# Tuning an antibody against a carrier domain-containing protein

The target is a carrier domain-containing protein, or possibly one domain of it. Its binding site is mostly helical, with a hydrophobic patch bordered by charged and polar residues.

Target sequence: MERNEVLEQLQGIFRSVLNEPELQLNFDMSTNDIDNWDSITNMTIISEIESRYGIHFKMRDIIKSKNVGDMCDVIIRNS

Starting antibody Fv: VH: QVQLQQSGPRLVRPSQTLSLTCAISGDSVNAEDILWSWIRQSPSRGLEWLGRTLYDDKFYNEYAVSVKSRITVNPDTSRNQFTLQLNSVTPEDTALYYCARSDEEESDWLLDYWGQGTLVTVSS VL: QSALTQPASVSGSPGQSITISCTGTSSEVPDLRYITWYQQHPDKAPKVLLYYVDKRFSGVSSRFSGSKSGNTASLTISGLQAEDQADYHCSSVGVGMQLVFGGGTKLTVL

Folding the sequences together gives this model.
Amino acid sequence: MERNEVLEQLQGIFRSVLNEPELQLNFDMSTNDIDNWDSITNMTIISEIESRYGIHFKMRDIIKSKNVGDMCDVIIRNS
Amino acid sequence: QVQLQQSGPRLVRPSQTLSLTCAISGDSVNAEDILWSWIRQSPSRGLEWLGRTLYDDKFYNEYAVSVKSRITVNPDTSRNQFTLQLNSVTPEDTALYYCARSDEEESDWLLDYWGQGTLVTVSS
Amino acid sequence: QSALTQPASVSGSPGQSITISCTGTSSEVPDLRYITWYQQHPDKAPKVLLYYVDKRFSGVSSRFSGSKSGNTASLTISGLQAEDQADYHCSSVGVGMQLVFGGGTKLTVL
Repeated sequence: MERNEVLEQLQGIFRSVLNEPELQLNFDMSTNDIDNWDSITNMTIISEIESRYGIHFKMRDIIKSKNVGDMCDVIIRNS
Repeated sequence: QVQLQQSGPRLVRPSQTLSLTCAISGDSVNAEDILWSWIRQSPSRGLEWLGRTLYDDKFYNEYAVSVKSRITVNPDTSRNQFTLQLNSVTPEDTALYYCARSDEEESDWLLDYWGQGTLVTVSS
Repeated sequence: QSALTQPASVSGSPGQSITISCTGTSSEVPDLRYITWYQQHPDKAPKVLLYYVDKRFSGVSSRFSGSKSGNTASLTISGLQAEDQADYHCSSVGVGMQLVFGGGTKLTVL
């Protein structure tokens, strides 16, 4: 799976979970860049990713992920 | 066999720092895929997770929201141990303190080995 | 006030089955996939029984089983024995990836 394909799929998940239908996601975005992305919505986003791809985000992956790009890379590595 | 042996003082005065040590045998504090936690238990609040450390090129710490302004967990690879420091204690911090282990390959959230427990009383 | 609510006590007779509940709120414990159950005898550290709702830890008797429905997880102990008399704790993942515990349930075997 290519990084840009994963980004596009994550954009759909983020738009839905955050109720931000116009959100344009990029690899460098973090929780500091998106107001509705907080500890509660992050759990929901991760849960949706795990369900969609059939993967598990380990605690180390969650802690070390600084931005959307890191999340994409976890998905690619585990898919 | 993994064993966790705890040590530290049993009486601490209010406003001081509570400090406890968990010595590890049968595993390493910097072991890959292992998380090391501190938990406490009191009659009024039951079991409370306080924080954890894990190693991946360096140590990463995560703390419970309720104590994160006062807590530090310090891993020590040379002594194969990790310590809990809780600053500015009050009588509300009186509890039985445990260290515990999680294996990420089984579950991040499963505490499979526990220390023997250390009862710490915070009192004048 | 725990994010996971357990009954304070439950009792049963030898040979019977009992169930201990663990109920979370959607705002504090949104996902019960990570429900873990521990047994704790007096003056001992907790010992894991089940994790991921219903997966038995190595060496745990098949008399212990787990389930969940809605925002409530359940531990069932069948063929109750005297040594099952203990405290039982549930845990799960709360908001902010915090490990949270229920208030505990004292099981008495009469």

Residues are numbered sequentially along each chain, not by an antibody scheme. All structures and effects on binding here are computed, not measured, and reflect how a model judges the interface.

At the start, heavy-chain Leu35, Asp108 and Trp109 gather around target Met59, while acidic heavy-chain residues pair with target Lys58, Arg60 and Lys64. The light chain meets target Ile40, Met43, Glu50 and Ile62.

## Trial 1: Light-chain Y52Q and G96L

Predicted affinity with Y52Q and G96L is about unaltered, so the starting design remains the running best. Light-chain Tyr52 only grazes target His56, and glutamine finds no lasting contact. Light-chain position 96 just brushes target Ser39 as either glycine or leucine, so little changes at either site.

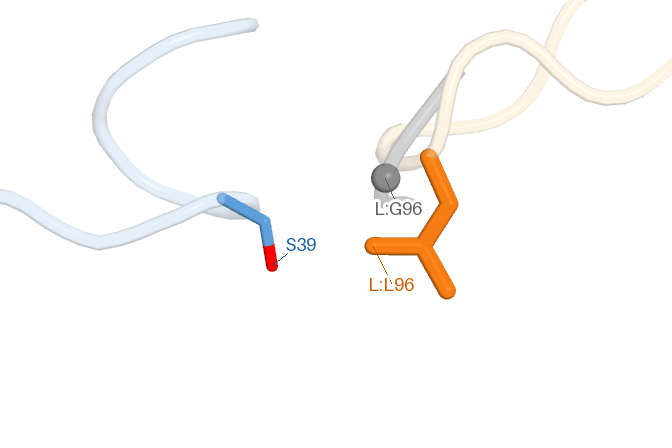
Light-chain G96L beside target Ser39, with the old side chain in gray, the new one in orange and the target in blue. In every panel, a dashed line is a polar contact in that particular model; the text follows the consensus of the predictions, so the two can differ.

## Trial 2: Light-chain V93P

V93P is predicted to make the antibody a more potent binder, and it is carried forward. This CDR-L3 position rests against target Met43 both before and after. The gains appear in CDR-L1, where light-chain Asp31 and Arg33 form hydrogen bonds to target Ser47. Proline restricts the backbone, so it may help by settling the neighboring loops.

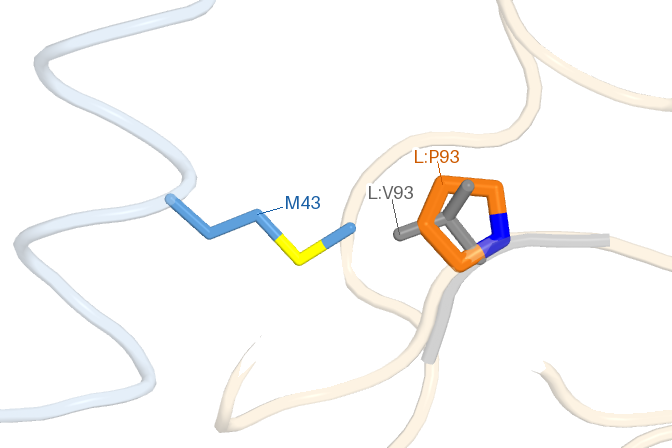
Light-chain V93P with target Met43.

## Trial 3: Light-chain Y52F

Y52F makes no real difference to modelled complex formation and is not kept. Removing the hydroxyl ends a faint contact with target His56. As with glutamine earlier, the result suggests that this CDR-L2 position contributes little.

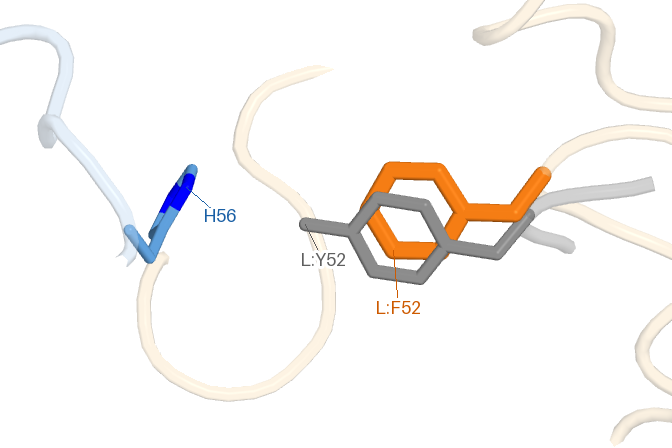
Light-chain Y52F with target His56.

## Trial 4: Light-chain G94S

With G94S, affinity is expected to stay put, and the running best stands. Glycine and serine both skim target Met43, and the added hydroxyl finds no hydrogen-bond partner on the target.

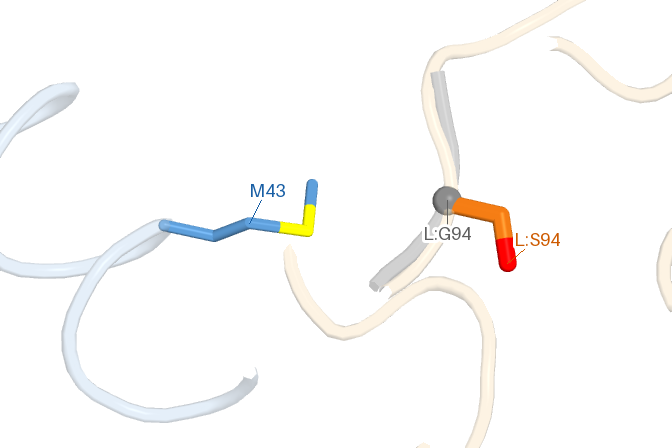
Light-chain G94S with target Met43.

## Trial 5: Light-chain V95G

Computed affinity with V95G is greatly improved, and the mutation joins V93P in the running best. Valine leans on target Ile40, whereas glycine only brushes target Ser39, Ile40 and Met43. Next door, however, light-chain Gly96 gains a backbone-to-backbone hydrogen bond with target Ser39.

Glycine has no side chain and allows unusual backbone angles, which may let CDR-L3 fit more comfortably against this helix. That apparently outweighs some lost light-chain packing against target Met43 and Met59.

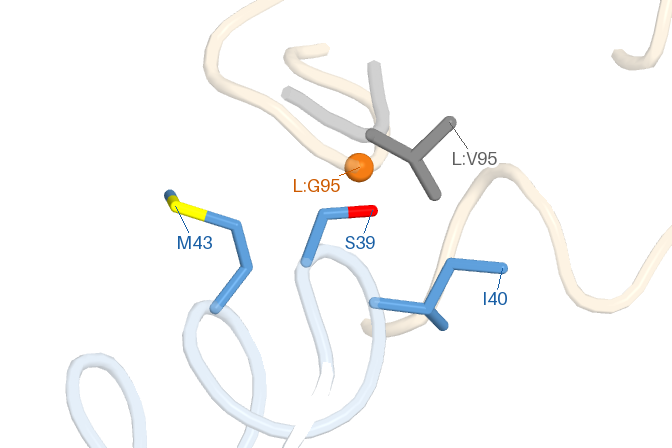
Light-chain V95G with target Ser39, Ile40 and Met43.

## Trial 6: Light-chain R33H

R33H is predicted to leave the antibody about as potent a binder as the running best, and it is not adopted. Arginine makes a hydrogen bond to target Ser47 and a salt bridge with target Glu50, while histidine hardly reaches either. Those polar contacts may be worth little more than the interactions with water they replace.

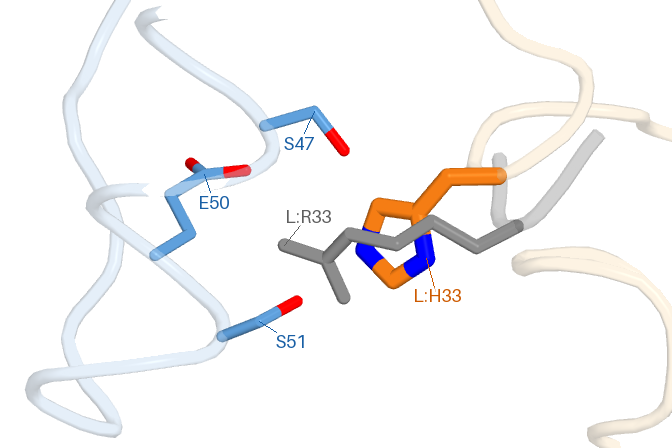
Light-chain R33H with target Ser47, Glu50 and Ser51.

## Trial 7: Heavy-chain L35F and E105R

L35F and E105R bring a large loss in modelled complex formation and are dropped. Phenylalanine contacts target Met59 as leucine does, but arginine forfeits the salt bridge from heavy-chain Glu105 to target Lys58. Heavy-chain Glu104 and Asp108 also lose hydrogen bonds to the target backbone. Charge repulsion and crowding by the larger ring are both plausible, and this trial cannot separate them.

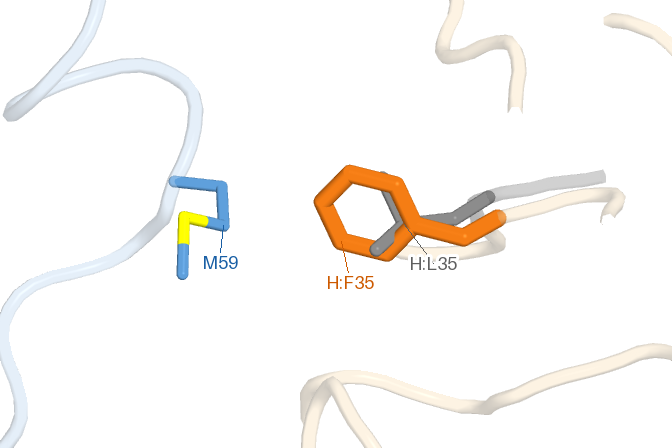
Heavy-chain L35F with target Met59.

## Trial 8: Light-chain E28F

With E28F, affinity is expected to decrease, so glutamate stays. Neither side chain holds a lasting contact with the target. Elsewhere, light-chain Asp31 and Tyr34 lose packing against target Ser47, while Tyr34 picks up target His56. CDR-L1 may be rearranging, but the contacts do not clearly explain the loss.

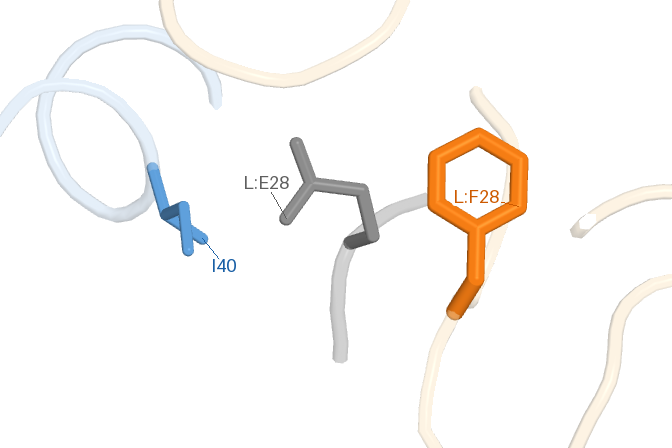
Light-chain E28F with target Ile40.

## Trial 9: Heavy-chain W109L

Predicted affinity with W109L is severely compromised, and tryptophan is retained. Its broad ring lies against target Met43 and Met59, whereas leucine scarcely reaches Met59. Heavy-chain Glu104 also loses hydrogen bonds to target His56 and Arg60. Flexible methionine side chains fit well against aromatic faces, and leucine, though hydrophobic, is probably too small to span this patch.

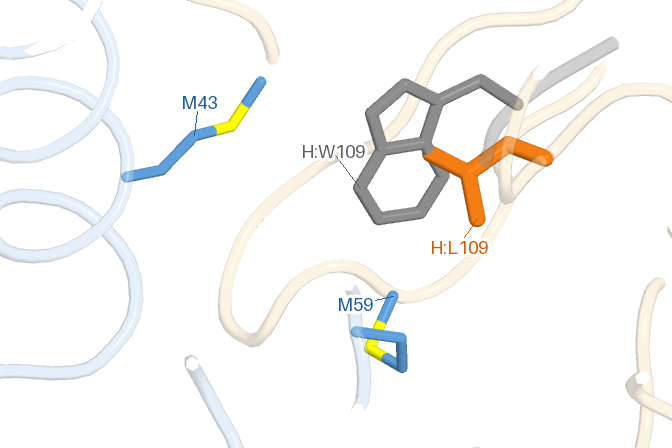
Heavy-chain W109L with target Met43 and Met59.

## Trial 10: Light-chain E28Y and G96L

E28Y and G96L are predicted to leave binding about as potent as before, so neither is kept. Tyrosine grazes target Ile40, where glutamate has no stable contact. Leucine adds packing against target Ser39 and still hydrogen-bonds to it through its own backbone, though no longer backbone to backbone. Packing lost at target Ser47 and Ile63 may offset these additions.

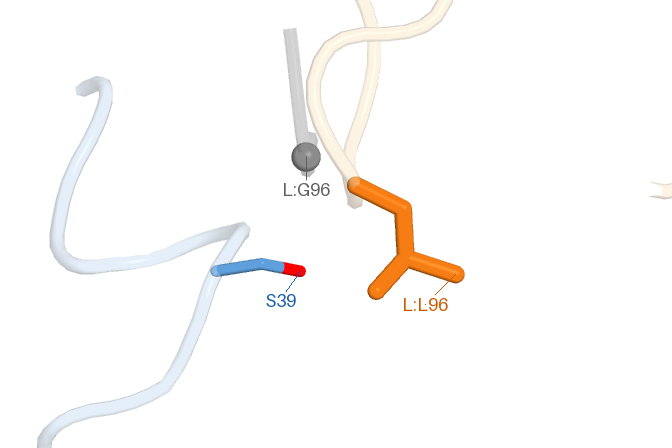
Light-chain G96L with target Ser39.

## Trial 11: Light-chain G95Y

The computed consequence of G95Y for complex formation is a loss, and glycine stays. Tyrosine presses against target Ser39 and Ile40, which glycine only skims. However, the hydrogen bond from light-chain Gly96 to target Ser39 no longer joins backbone to backbone, and heavy-chain Leu54 and Tyr60 lose their hold on target Met59 and Ile63, respectively. The ring may gain local contact at the expense of the wider fit.

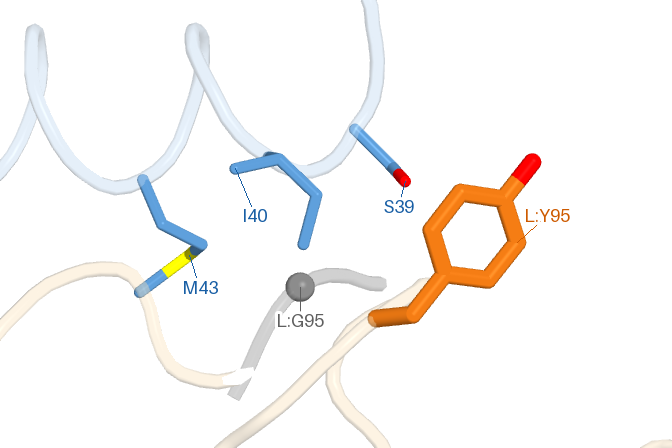
Light-chain G95Y with target Ser39, Ile40 and Met43.

## Trial 12: Light-chain M97I

With M97I, predicted affinity holds roughly steady, and the running best is unchanged. Methionine touches target Ile62 and Ile63, while isoleucine touches target Met59 and Ile63. One hydrophobic contact seems to stand in for another.

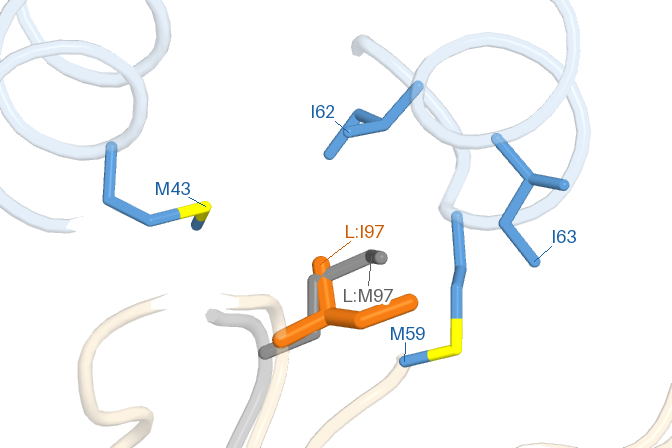
Light-chain M97I with target Met43, Met59, Ile62 and Ile63.

## Trial 13: Light-chain G95M

Modelled affinity with G95M is badly compromised, and the mutation is discarded. Methionine turns glycine's glancing contact with target Ile40 into real packing, but light-chain Gly96 loses its bond to the backbone of target Ser39.

Valine, tyrosine and methionine all contact target Ile40 from this position, and all fare worse than glycine. The penalty does not track size, since tyrosine costs less than methionine, so the advantage may lie in having no side chain at all.

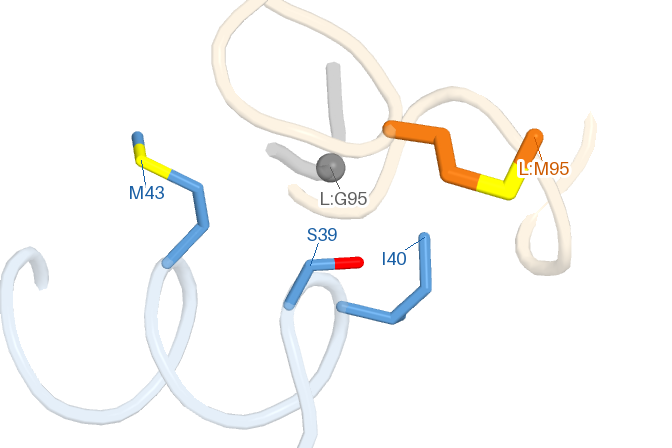
Light-chain G95M with target Ser39, Ile40 and Met43.

## Trial 14: Light-chain D31G and G96F

D31G and G96F together are predicted to make the antibody a more potent binder, and both enter the running best. Glycine gives up the aspartate's hydrogen bond and packing with target Ser47. Phenylalanine lies against target Ser39 and bonds to it through its own backbone, replacing the backbone-to-backbone link. Light-chain Pro30 gains contact with target Met43 and Thr44, and light-chain Tyr34 with target Met43.

A more flexible CDR-L1, the aromatic ring or both could be responsible. Leucine makes similar contacts with target Ser39 in trial 10 without a net gain, so those alone are an incomplete explanation.

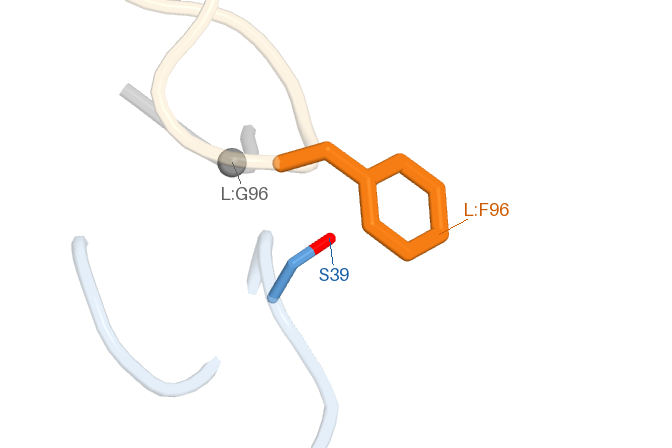
Light-chain G96F with target Ser39.

## Trial 15: Heavy-chain D33Y and D108P

D33Y and D108P mean a loss for modelled complex formation, and neither is kept. Tyrosine replaces the aspartate's salt bridges to target Lys58 and Arg60 with simple packing. Proline gives up hydrogen bonds to target His56 and the Met59 backbone, and only grazes Met59. Each mutation removes well-matched polar contacts, so either could account for the decline.

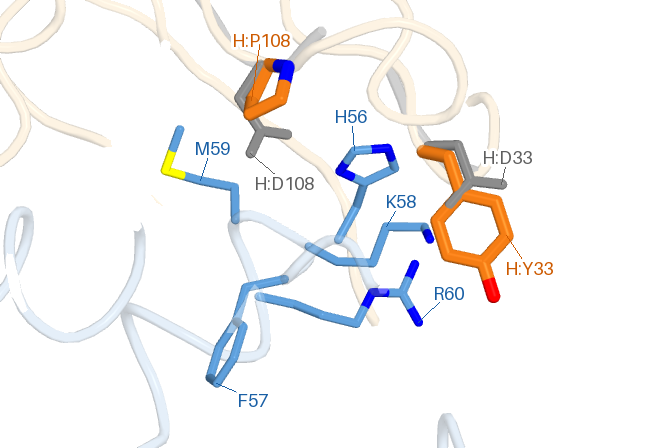
Heavy-chain D108P and D33Y with target His56, Phe57, Lys58, Met59 and Arg60.

## Trial 16: Heavy-chain D56Y and light-chain P30I

With D56Y and P30I, affinity is expected to fall sharply, so the running best stands. Heavy-chain Tyr56 rests against target Arg60, Ile63 and Lys64 but cannot form the aspartate's salt bridges to Arg60 and Lys64. Light-chain Ile30 contacts target Glu50, where proline meets target Met43 and Thr44.

The antibody also shifts on the target, separating heavy-chain Asp108 from target Met59 and heavy-chain Trp109 from target Met43. Either mutation could drive that movement.

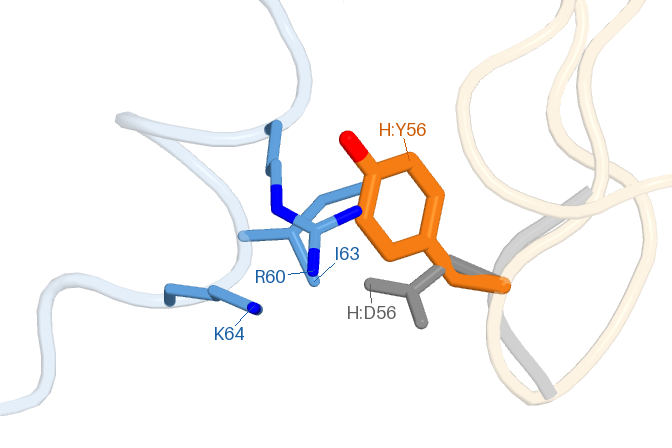
Heavy-chain D56Y with target Arg60, Ile63 and Lys64, with the old binder laid onto the new pose.

## What this target wants from a binder

The best design overall comes from trial 14 and carries light-chain D31G, V93P, V95G and G96F. It is predicted to bind far better than the start.

Final sequence: VH: QVQLQQSGPRLVRPSQTLSLTCAISGDSVNAEDILWSWIRQSPSRGLEWLGRTLYDDKFYNEYAVSVKSRITVNPDTSRNQFTLQLNSVTPEDTALYYCARSDEEESDWLLDYWGQGTLVTVSS VL: QSALTQPASVSGSPGQSITISCTGTSSEVPGLRYITWYQQHPDKAPKVLLYYVDKRFSGVSSRFSGSKSGNTASLTISGLQAEDQADYHCSSPGGFMQLVFGGGTKLTVL

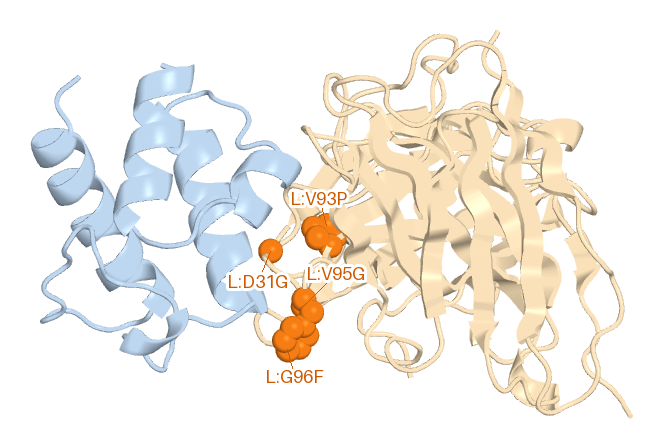
The whole final complex, with the target in pale blue, the binder in pale orange and side chains that differ from the start as orange spheres.

The predictions favor a hydrophobic center built on a large aromatic side chain, heavy-chain Trp109, spanning target Met43 and Met59. Heavy-chain Leu35, Leu54 and Tyr60 and light-chain Met97 extend the packing, with isoleucine tolerated at the last of these.

Around that center, they favor acidic side chains: heavy-chain Asp33, Asp56, Glu104 and Glu105 facing target Lys58, Arg60 and Lys64, and heavy-chain Asp108 bonding to target His56 and the Met59 backbone. Every trial that removes one of these acids fares worse, although none tests such a change alone.

On the light chain, the predictions favor proline at 93, glycine at 95, and Gly31 together with Phe96, while positions 33, 52 and 94 tolerate the substitutions tried. They argue against a side chain at light-chain 95, phenylalanine at light-chain 28, shrinking heavy-chain Trp109, and trading the heavy chain's salt bridges for bulk.